The target was a polymerase nucleotidyl transferase domain-containing protein from Candidatus Desantisbacteria, possibly a single domain of it.

Target sequence: MNNTPIEILSKRGLIEKFCKKNGIIFLGVFGSFARNETKEESDIDILAKFEHIGGLLEFIRVEYELSDLLGRKVDLVEEKGIPDLLKERIEKEIMPIYERRR

Starting minibinder: SDEERRALQEEHAYLGTLAGYLRMRIGFYRRGLPLAQRLYGEARAARDAESARESRRAVIQSQEAIEKLTRLLRRTLRRYRAVARLLA

Predicted starting complex, target first:
Amino acid sequence: MNNTPIEILSKRGLIEKFCKKNGIIFLGVFGSFARNETKEESDIDILAKFEHIGGLLEFIRVEYELSDLLGRKVDLVEEKGIPDLLKERIEKEIMPIYERRR
Amino acid sequence: SDEERRALQEEHAYLGTLAGYLRMRIGFYRRGLPLAQRLYGEARAARDAESARESRRAVIQSQEAIEKLTRLLRRTLRRYRAVARLLA
């Protein structure tokens, strides 16, 4: 069964354009949202791989704009710097919503 | 049992690693916050409304992130200590 919310499916084109604009090569949803838990109000945990990302301001702008695009508050996590032990758990539940083809 | 002990040891290692990662994320925001505050002041002085809004957002969201991550860190440490007691 597809765990991607209808809002994300309907916005795939916008998500693709957003990622290309911001140097994002991978986005994936994880945490309670990826596990299809029913709490409506929870933030969406999103893992991002960046080709390039600046400092705090750029990171927060990307997080804010992605939240606005998805209509729900996003907790953005940069894949770079996540310890392998934590990454292993995230990868078991991650639901990709964008991957750059080449 | 040996299986239960292995599961607890794995959870203990995971929670310790998570706590360290959470401290690192808090540090990212704490180190960046003074820069965001300075940029906000500079944008206000220059009457650059767009830069001021961006910098103000960064200040507010950094403060909120620190608060949320600190609460999660404290919860993680409580669980870490509880698992450590079960392993004793």
């Amino acid at each position: 069964m597809n765990n991607t919310p209808i809002e994300i499916l309907s916005k795939r084109g916008l998500i693709e354009k957003f990622c290309k604009k911001n140097g994002i090569i991978f986005l994936g949803v994880f945490g309670s949202f990826a596990r299809n838990e029913t709490k409506e109000e929870s933030d969406i945990d999103i893992l991002a791989k960046f080709e390039h990302i600046g400092g705090l301001l750029e990171f927060i702008r990307v997080e804010y704009e992605l939240s606005d695009l998805l209509g729900r508050k996003v907790d953005l996590v940069e894949e770079k710097g996540i310890p392998d032990l934590l990454k292993e758990r995230i990868e078991k539940e991650i639901m990709p919503i964008y991957e750059r083809r080449r | 049992s040996d299986e239960e002990r292995r599961a607890l040891q794995e959870e203990h290692a995971y929670l310790g690693t998570l706590a360290g990662y959470l401290r690192m994320r808090i540090g990212f925001y704490r180190r960046g916050l003074p820069l965001a505050q300075r940029l906000y002041g500079e944008a206000r002085a220059a009457r650059d409304a767009e830069s001021a809004r961006e910098s103000r957002r960064a200040v507010i969201q950094s403060q909120e992130a620190i608060e949320k991550l600190t609460r999660l860190l404290r919860r993680t440490l409580r669980r870490y200590r509880a698992v450590a007691r079960l392993l004793a």

All structures and effects on binding are a prediction model's estimates, presumably reasonable but never measured.

## Candidate 1

The binder's replacements were L to F at position 18 and A to G at 58. L18, in helix 1, had contacted target L86; A58, in helix 2, target L57 and I60. The candidate came out far behind the starting reference in the prediction. F18 kept its partner, but G58 hardly reached either of its own. Glycine probably cost both packing and helix stability.

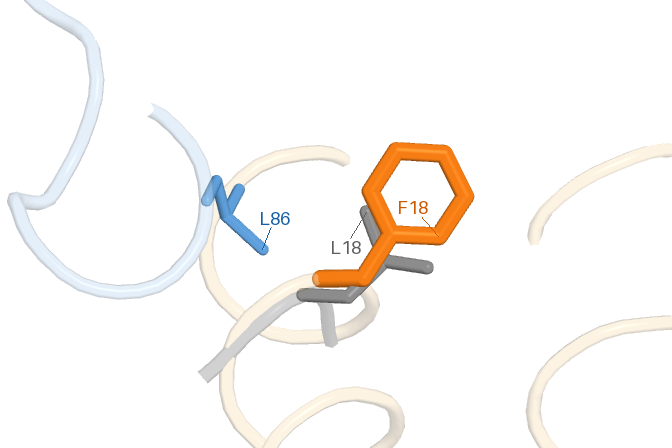
L to F at 18 beside target L86, with the old side chain gray, the new orange and the target blue. Throughout, dashed lines are the polar contacts of just the one model drawn; the description keeps to bonds found in a majority of the models.

## Candidate 2

R to Q at position 25 accompanied L to Y at 39. R25 had grazed target L76 and V77, while L39 had rested on target L57. The pair was expected to hurt. Q25 made no lasting contact, Y39 stayed on L57, and binder R57 left target I60. Either loss may have mattered.

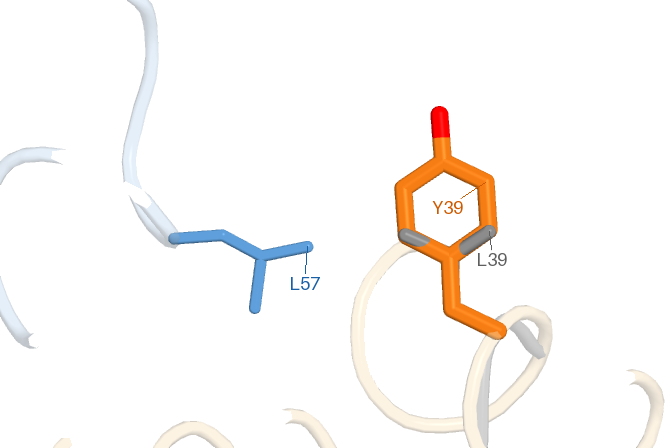
L to Y at 39 beside target L57.

## Candidate 3

The replacements were Y to F at position 14, which had lain against target L86 and R89, and G to D at 32, which had skimmed target L56. They were predicted to be damaging. F14 added target L85 and D32 met L56, but binder A58 lost target L57. Removing the hydroxyl or placing a charge against leucine may have been costly.

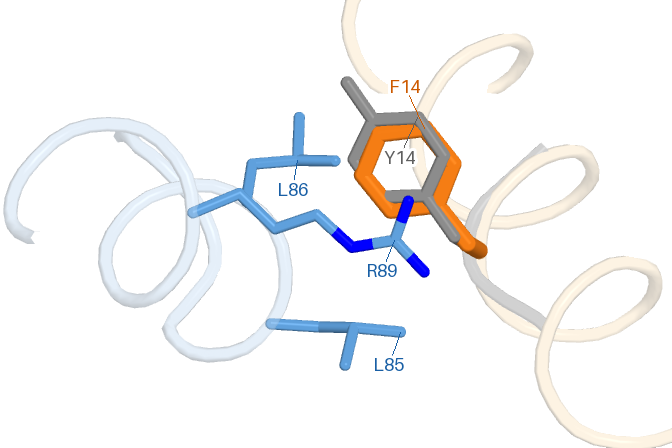
Y to F at 14 with target L85, L86 and R89.

## Candidate 4

This candidate combined E to W at position 11, Y to W at 29, L to V at 39 and A to L at 58. E11 had formed a salt bridge with target R89; the others had covered target L56, L57 and I60. The set was expected to reduce affinity sharply. No reliable pose emerged to explain why, although tryptophan could not have kept the bridge.

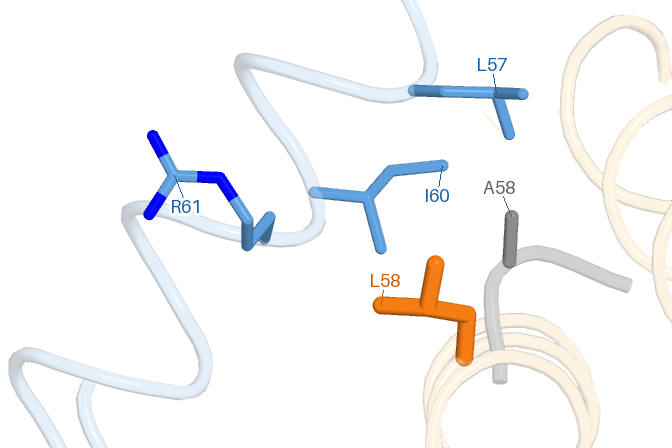
A to L at 58 with target L57, I60 and R61.

## Candidate 5

The binder received Y to D at position 14, T to S at 17, R to A at 25 and E to A at 54. On the target, the first two had covered P83, L85, L86 and R89, the third had brushed L76 and V77, and the fourth had touched L57. By the score, the candidate was far inferior. Its placement was uncertain; the smaller side chains plausibly left too little nonpolar surface.

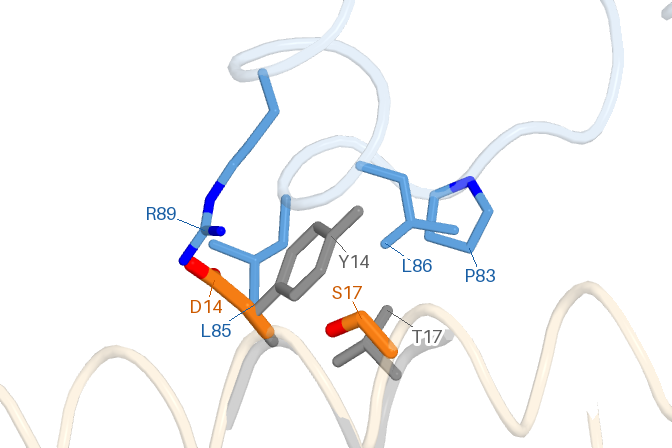
T to S at 17 and Y to D at 14, overlaid on the reference pose, with target P83, L85, L86 and R89.

## Candidate 6

L to Y at position 18 was paired with R to Q at 57. L18 had touched target L86, and R57 target I60 and Y64. The prediction put this candidate behind. Y18 retained L86 and Q57 only Y64, while contacts elsewhere were both gained and lost. Glutamine's shorter reach or missing charge may have contributed.

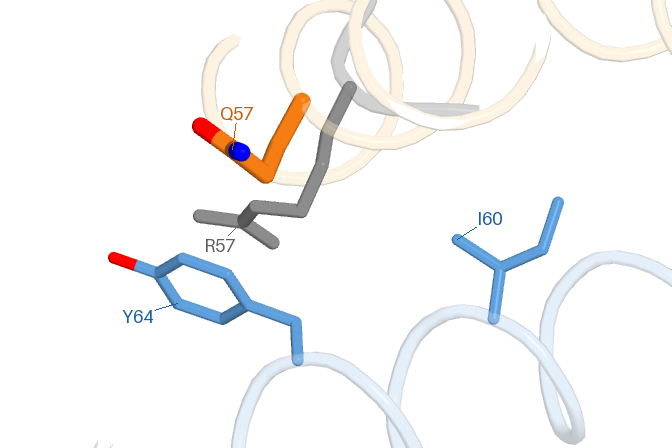
R to Q at 57 with target I60 and Y64.

## Candidate 7

Helix 1 took L to F at position 18, F to N at 28, A to Q at 36 and L to E at 39. L18, F28 and L39 had contacted target L86, L56 and L57 respectively, with A36 grazing the latter two. The combination was predicted to be severely damaging. The binder shifted, E39 scarcely reached L57, and binder Y29, R57 and A58 lost contacts. Polar side chains probably suited these leucines poorly.

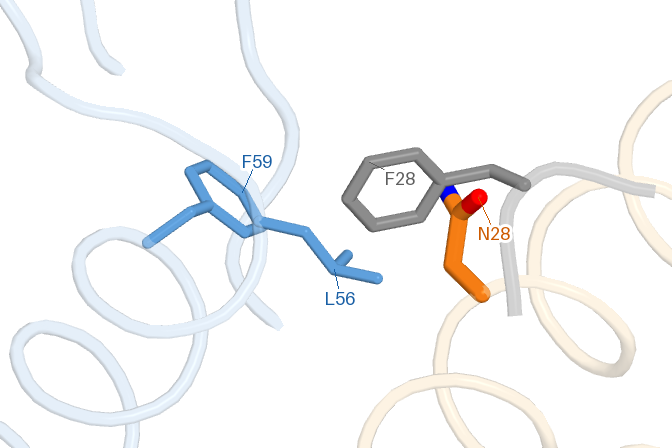
F to N at 28 with target L56 and F59.

## Candidate 8

A to V at position 13 came with L to E at 35. A13 had lightly touched target L85, and L35 had no consistent partner. The pair was expected to help, and the candidate became the reference. Neither new residue made closer contact, though binder Y14 gained L85. The contacts left the cause largely unexplained.

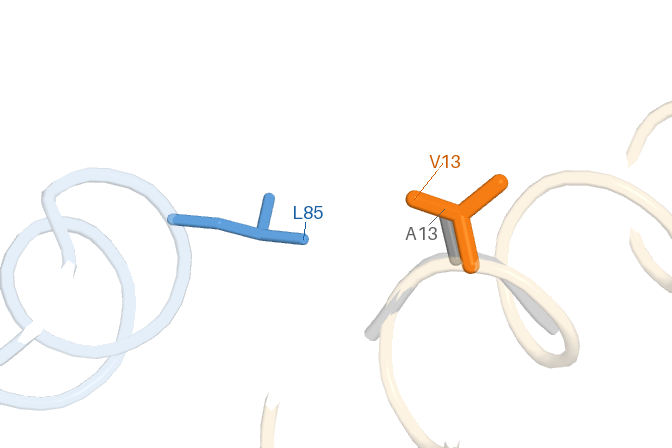
A to V at 13 beside target L85.

## Candidate 9

The replacements were E to R at position 10, Y to I at 14, A to F at 36 and R to W at 57. E10 had lacked a partner, Y14 had covered target L85, L86 and R89, A36 had skimmed target L56 and L57, and R57 had met target I60 and Y64. The candidate fell far behind in the prediction. Without a dependable pose, the cause remained open.

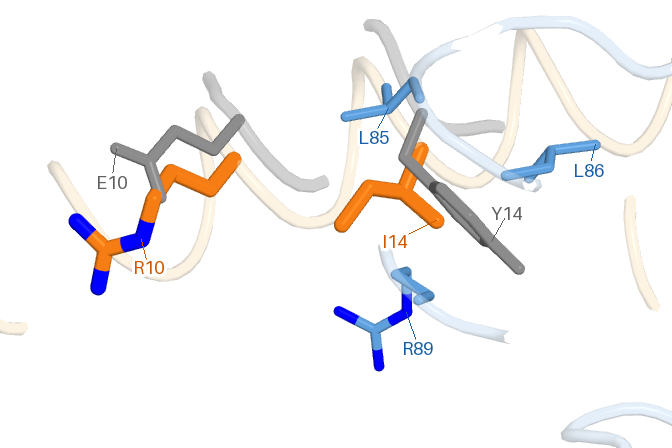
Y to I at 14 and E to R at 10 with target L85, L86 and R89.

## Candidate 10

Y to W at position 14 joined L to Y at 39, R to W at 57 and K to R at 68. Y14 had contacted target L85, L86 and R89, L39 target L57, and R57 target I60 and Y64; K68 had bridged target D43 and D75. Together they were expected to hurt greatly. W14 and Y39 kept their partners, but W57 lost I60 and R68 made neither salt bridge, a likely part of the cost.

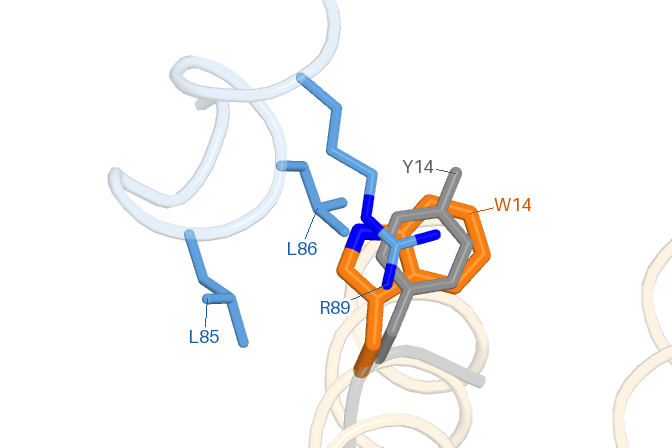
Y to W at 14 with target L85, L86 and R89.

## Candidate 11

This candidate carried Y to W at position 21, F to Y at 28, L to F at 39 and A to L at 58. Y21 had rested on target I82, P83 and L86, the others on target L56, F59, L57 and I60. The set was predicted to be tolerated, with little change, and was not carried forward. W21 added target V77, and L58 traded target L57 for R61 and Y64. Contacts lost by binder Y29 and R57 may have offset the gains.

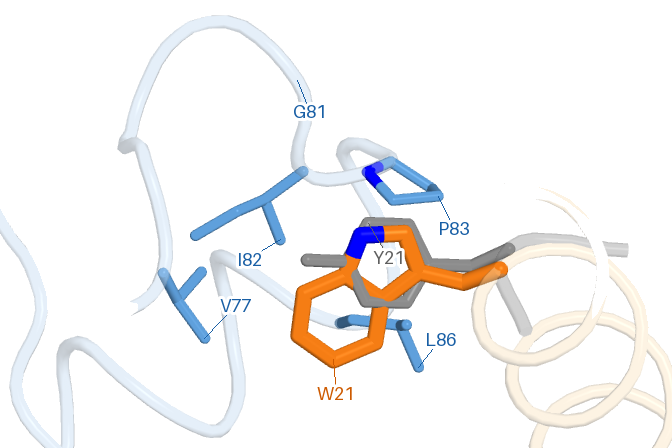
Y to W at 21 with target V77, G81, I82, P83 and L86.

## Candidate 12

The binder took Y to I at position 21, F to Y at 28, A to S at 36 and R to F at 57. Y21 had covered target I82, P83 and L86, F28 target L56 and F59, and R57 target I60 and Y64; A36 had grazed target L56 and L57. Affinity was expected to drop steeply. The binder could not be placed reliably, perhaps partly because it lacked the ring at 21.

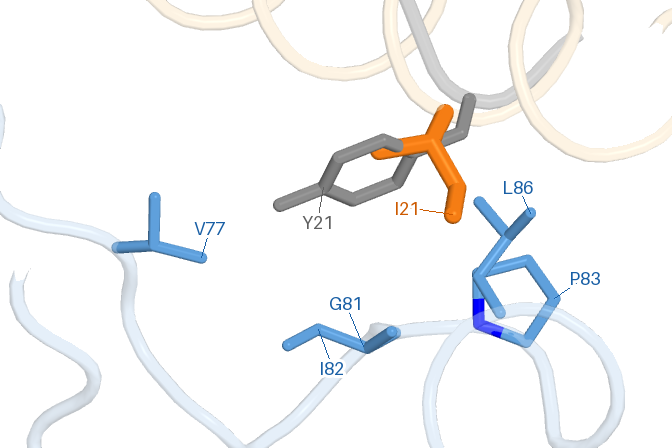
Y to I at 21, overlaid on the reference pose, with target V77, G81, I82, P83 and L86.

## Candidate 13

Y to M at position 14 accompanied E to F at 54. Y14 had lain against target L85, L86 and R89, while E54 had brushed target L57 and R61. The candidate was inferior by the score. M14 kept all three partners and F54 engaged target R61 and Y64, but binder R57 and A58 lost target I60 and L57 respectively. Flexible methionine may have packed less well than tyrosine.

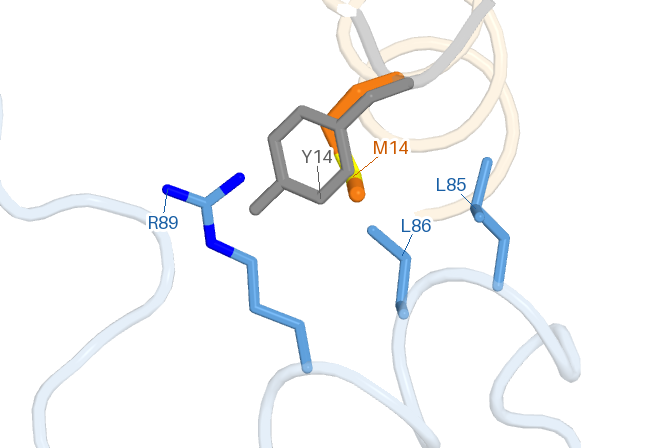
Y to M at 14 with target L85, L86 and R89.

## Candidate 14

The replacements were M to Y at position 24, F to M at 28, E to I at 54 and S to Y at 62. F28 had contacted target L56 and F59; M24 had only skimmed target G81, E54 target L57 and R61, and S62 target L56 and I60. They were predicted to be damaging. Y62 covered L56, L57 and I60, but M28 lost F59, and binder L39, R57 and A58 lost packing. The tyrosine at 62 possibly displaced existing contacts.

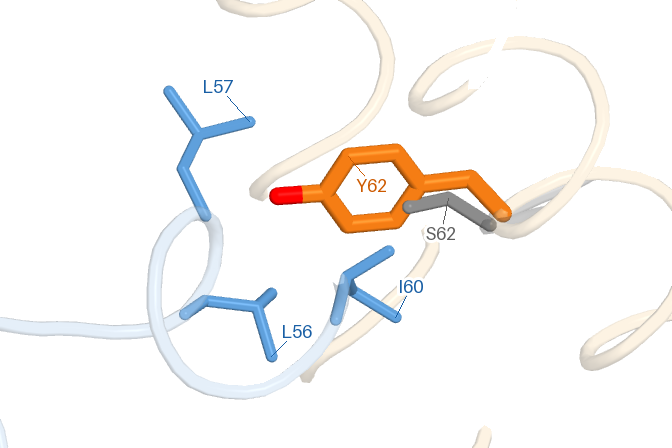
S to Y at 62 with target L56, L57 and I60.

## Candidate 15

R to F at position 25 joined L to F at 39, E to L at 54 and K to G at 68. In this reference, R25 had bridged target D75, and K68 target D43 and D75; L39 and, marginally, E54 had touched target L57. The prediction placed the candidate far behind. No trustworthy pose resulted, plausibly because both positive charges facing the aspartates were gone.

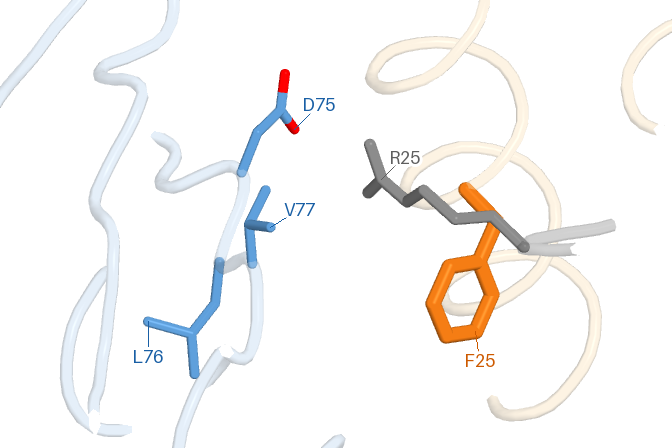
R to F at 25 with target D75, L76 and V77.

## Candidate 16

Helix 2 received A to L at position 58, Q to S at 61, K to R at 68 and L to K at 72. A58 had touched target L57 and I60, Q61 target I60, and K68 target D43 and D75; L72 had no regular partner. The set was expected to enhance affinity and was kept. L58 added target R61 and Y64, and S61 met Y64. R68 bridged target D43 and E63, while K72 bridged target D45 and D75. Broader packing and charge pairing probably helped, but L58 and R68 had each appeared in rejected candidates, so neither earned credit alone.

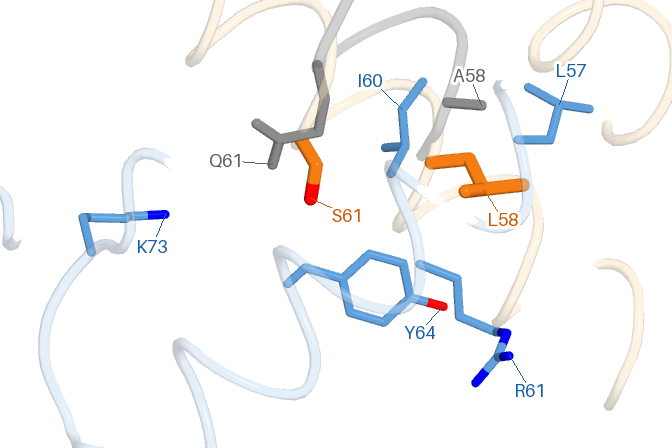
A to L at 58 and Q to S at 61 with target L57, I60, R61, Y64 and K73.

## Final design

Candidate 16 was the overall best, far ahead of the start in the prediction and with a confidently modelled interface. It carried V13, E35, L58, S61, R68 and K72.

Final sequence: SDEERRALQEEHVYLGTLAGYLRMRIGFYRRGLPEAQRLYGEARAARDAESARESRRLVISSQEAIERLTRKLRRTLRRYRAVARLLA

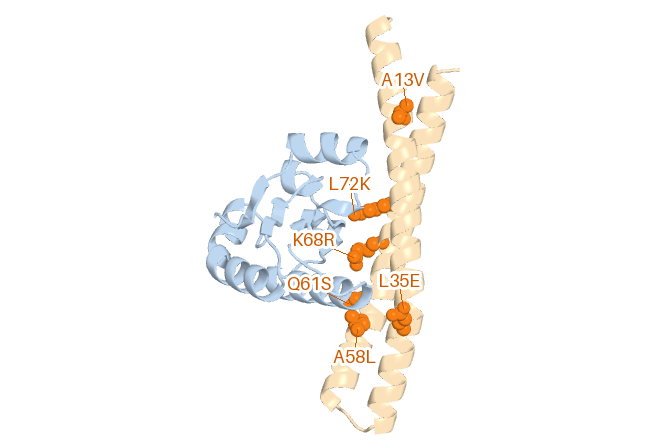
The final complex, with the target pale blue, the binder pale orange and side chains differing from the start as orange spheres.

The predictions favored a binder that covered two nonpolar patches. Binder Y14, T17, L18 and Y21 covered the one around target P83 and L86, and an aromatic ring appeared useful at 21. Binder F28, Y29 and L58 brought rings and a leucine to the other, around target I60, with Y29 also hydrogen-bonding to target E63.

Complementary charges completed the favored interface: positive side chains at binder positions 25, 57, 68 and 72 faced target acids, and glutamates at 11 and 64 paired with target R89 and K73. The predictions disfavored candidates that replaced Y14, L18 or R57, put glycine at 58, removed salt bridges, or introduced small polar or acidic residues at 28, 32 or 39. Because replacements always came in groups, each of these preferences remained an inference.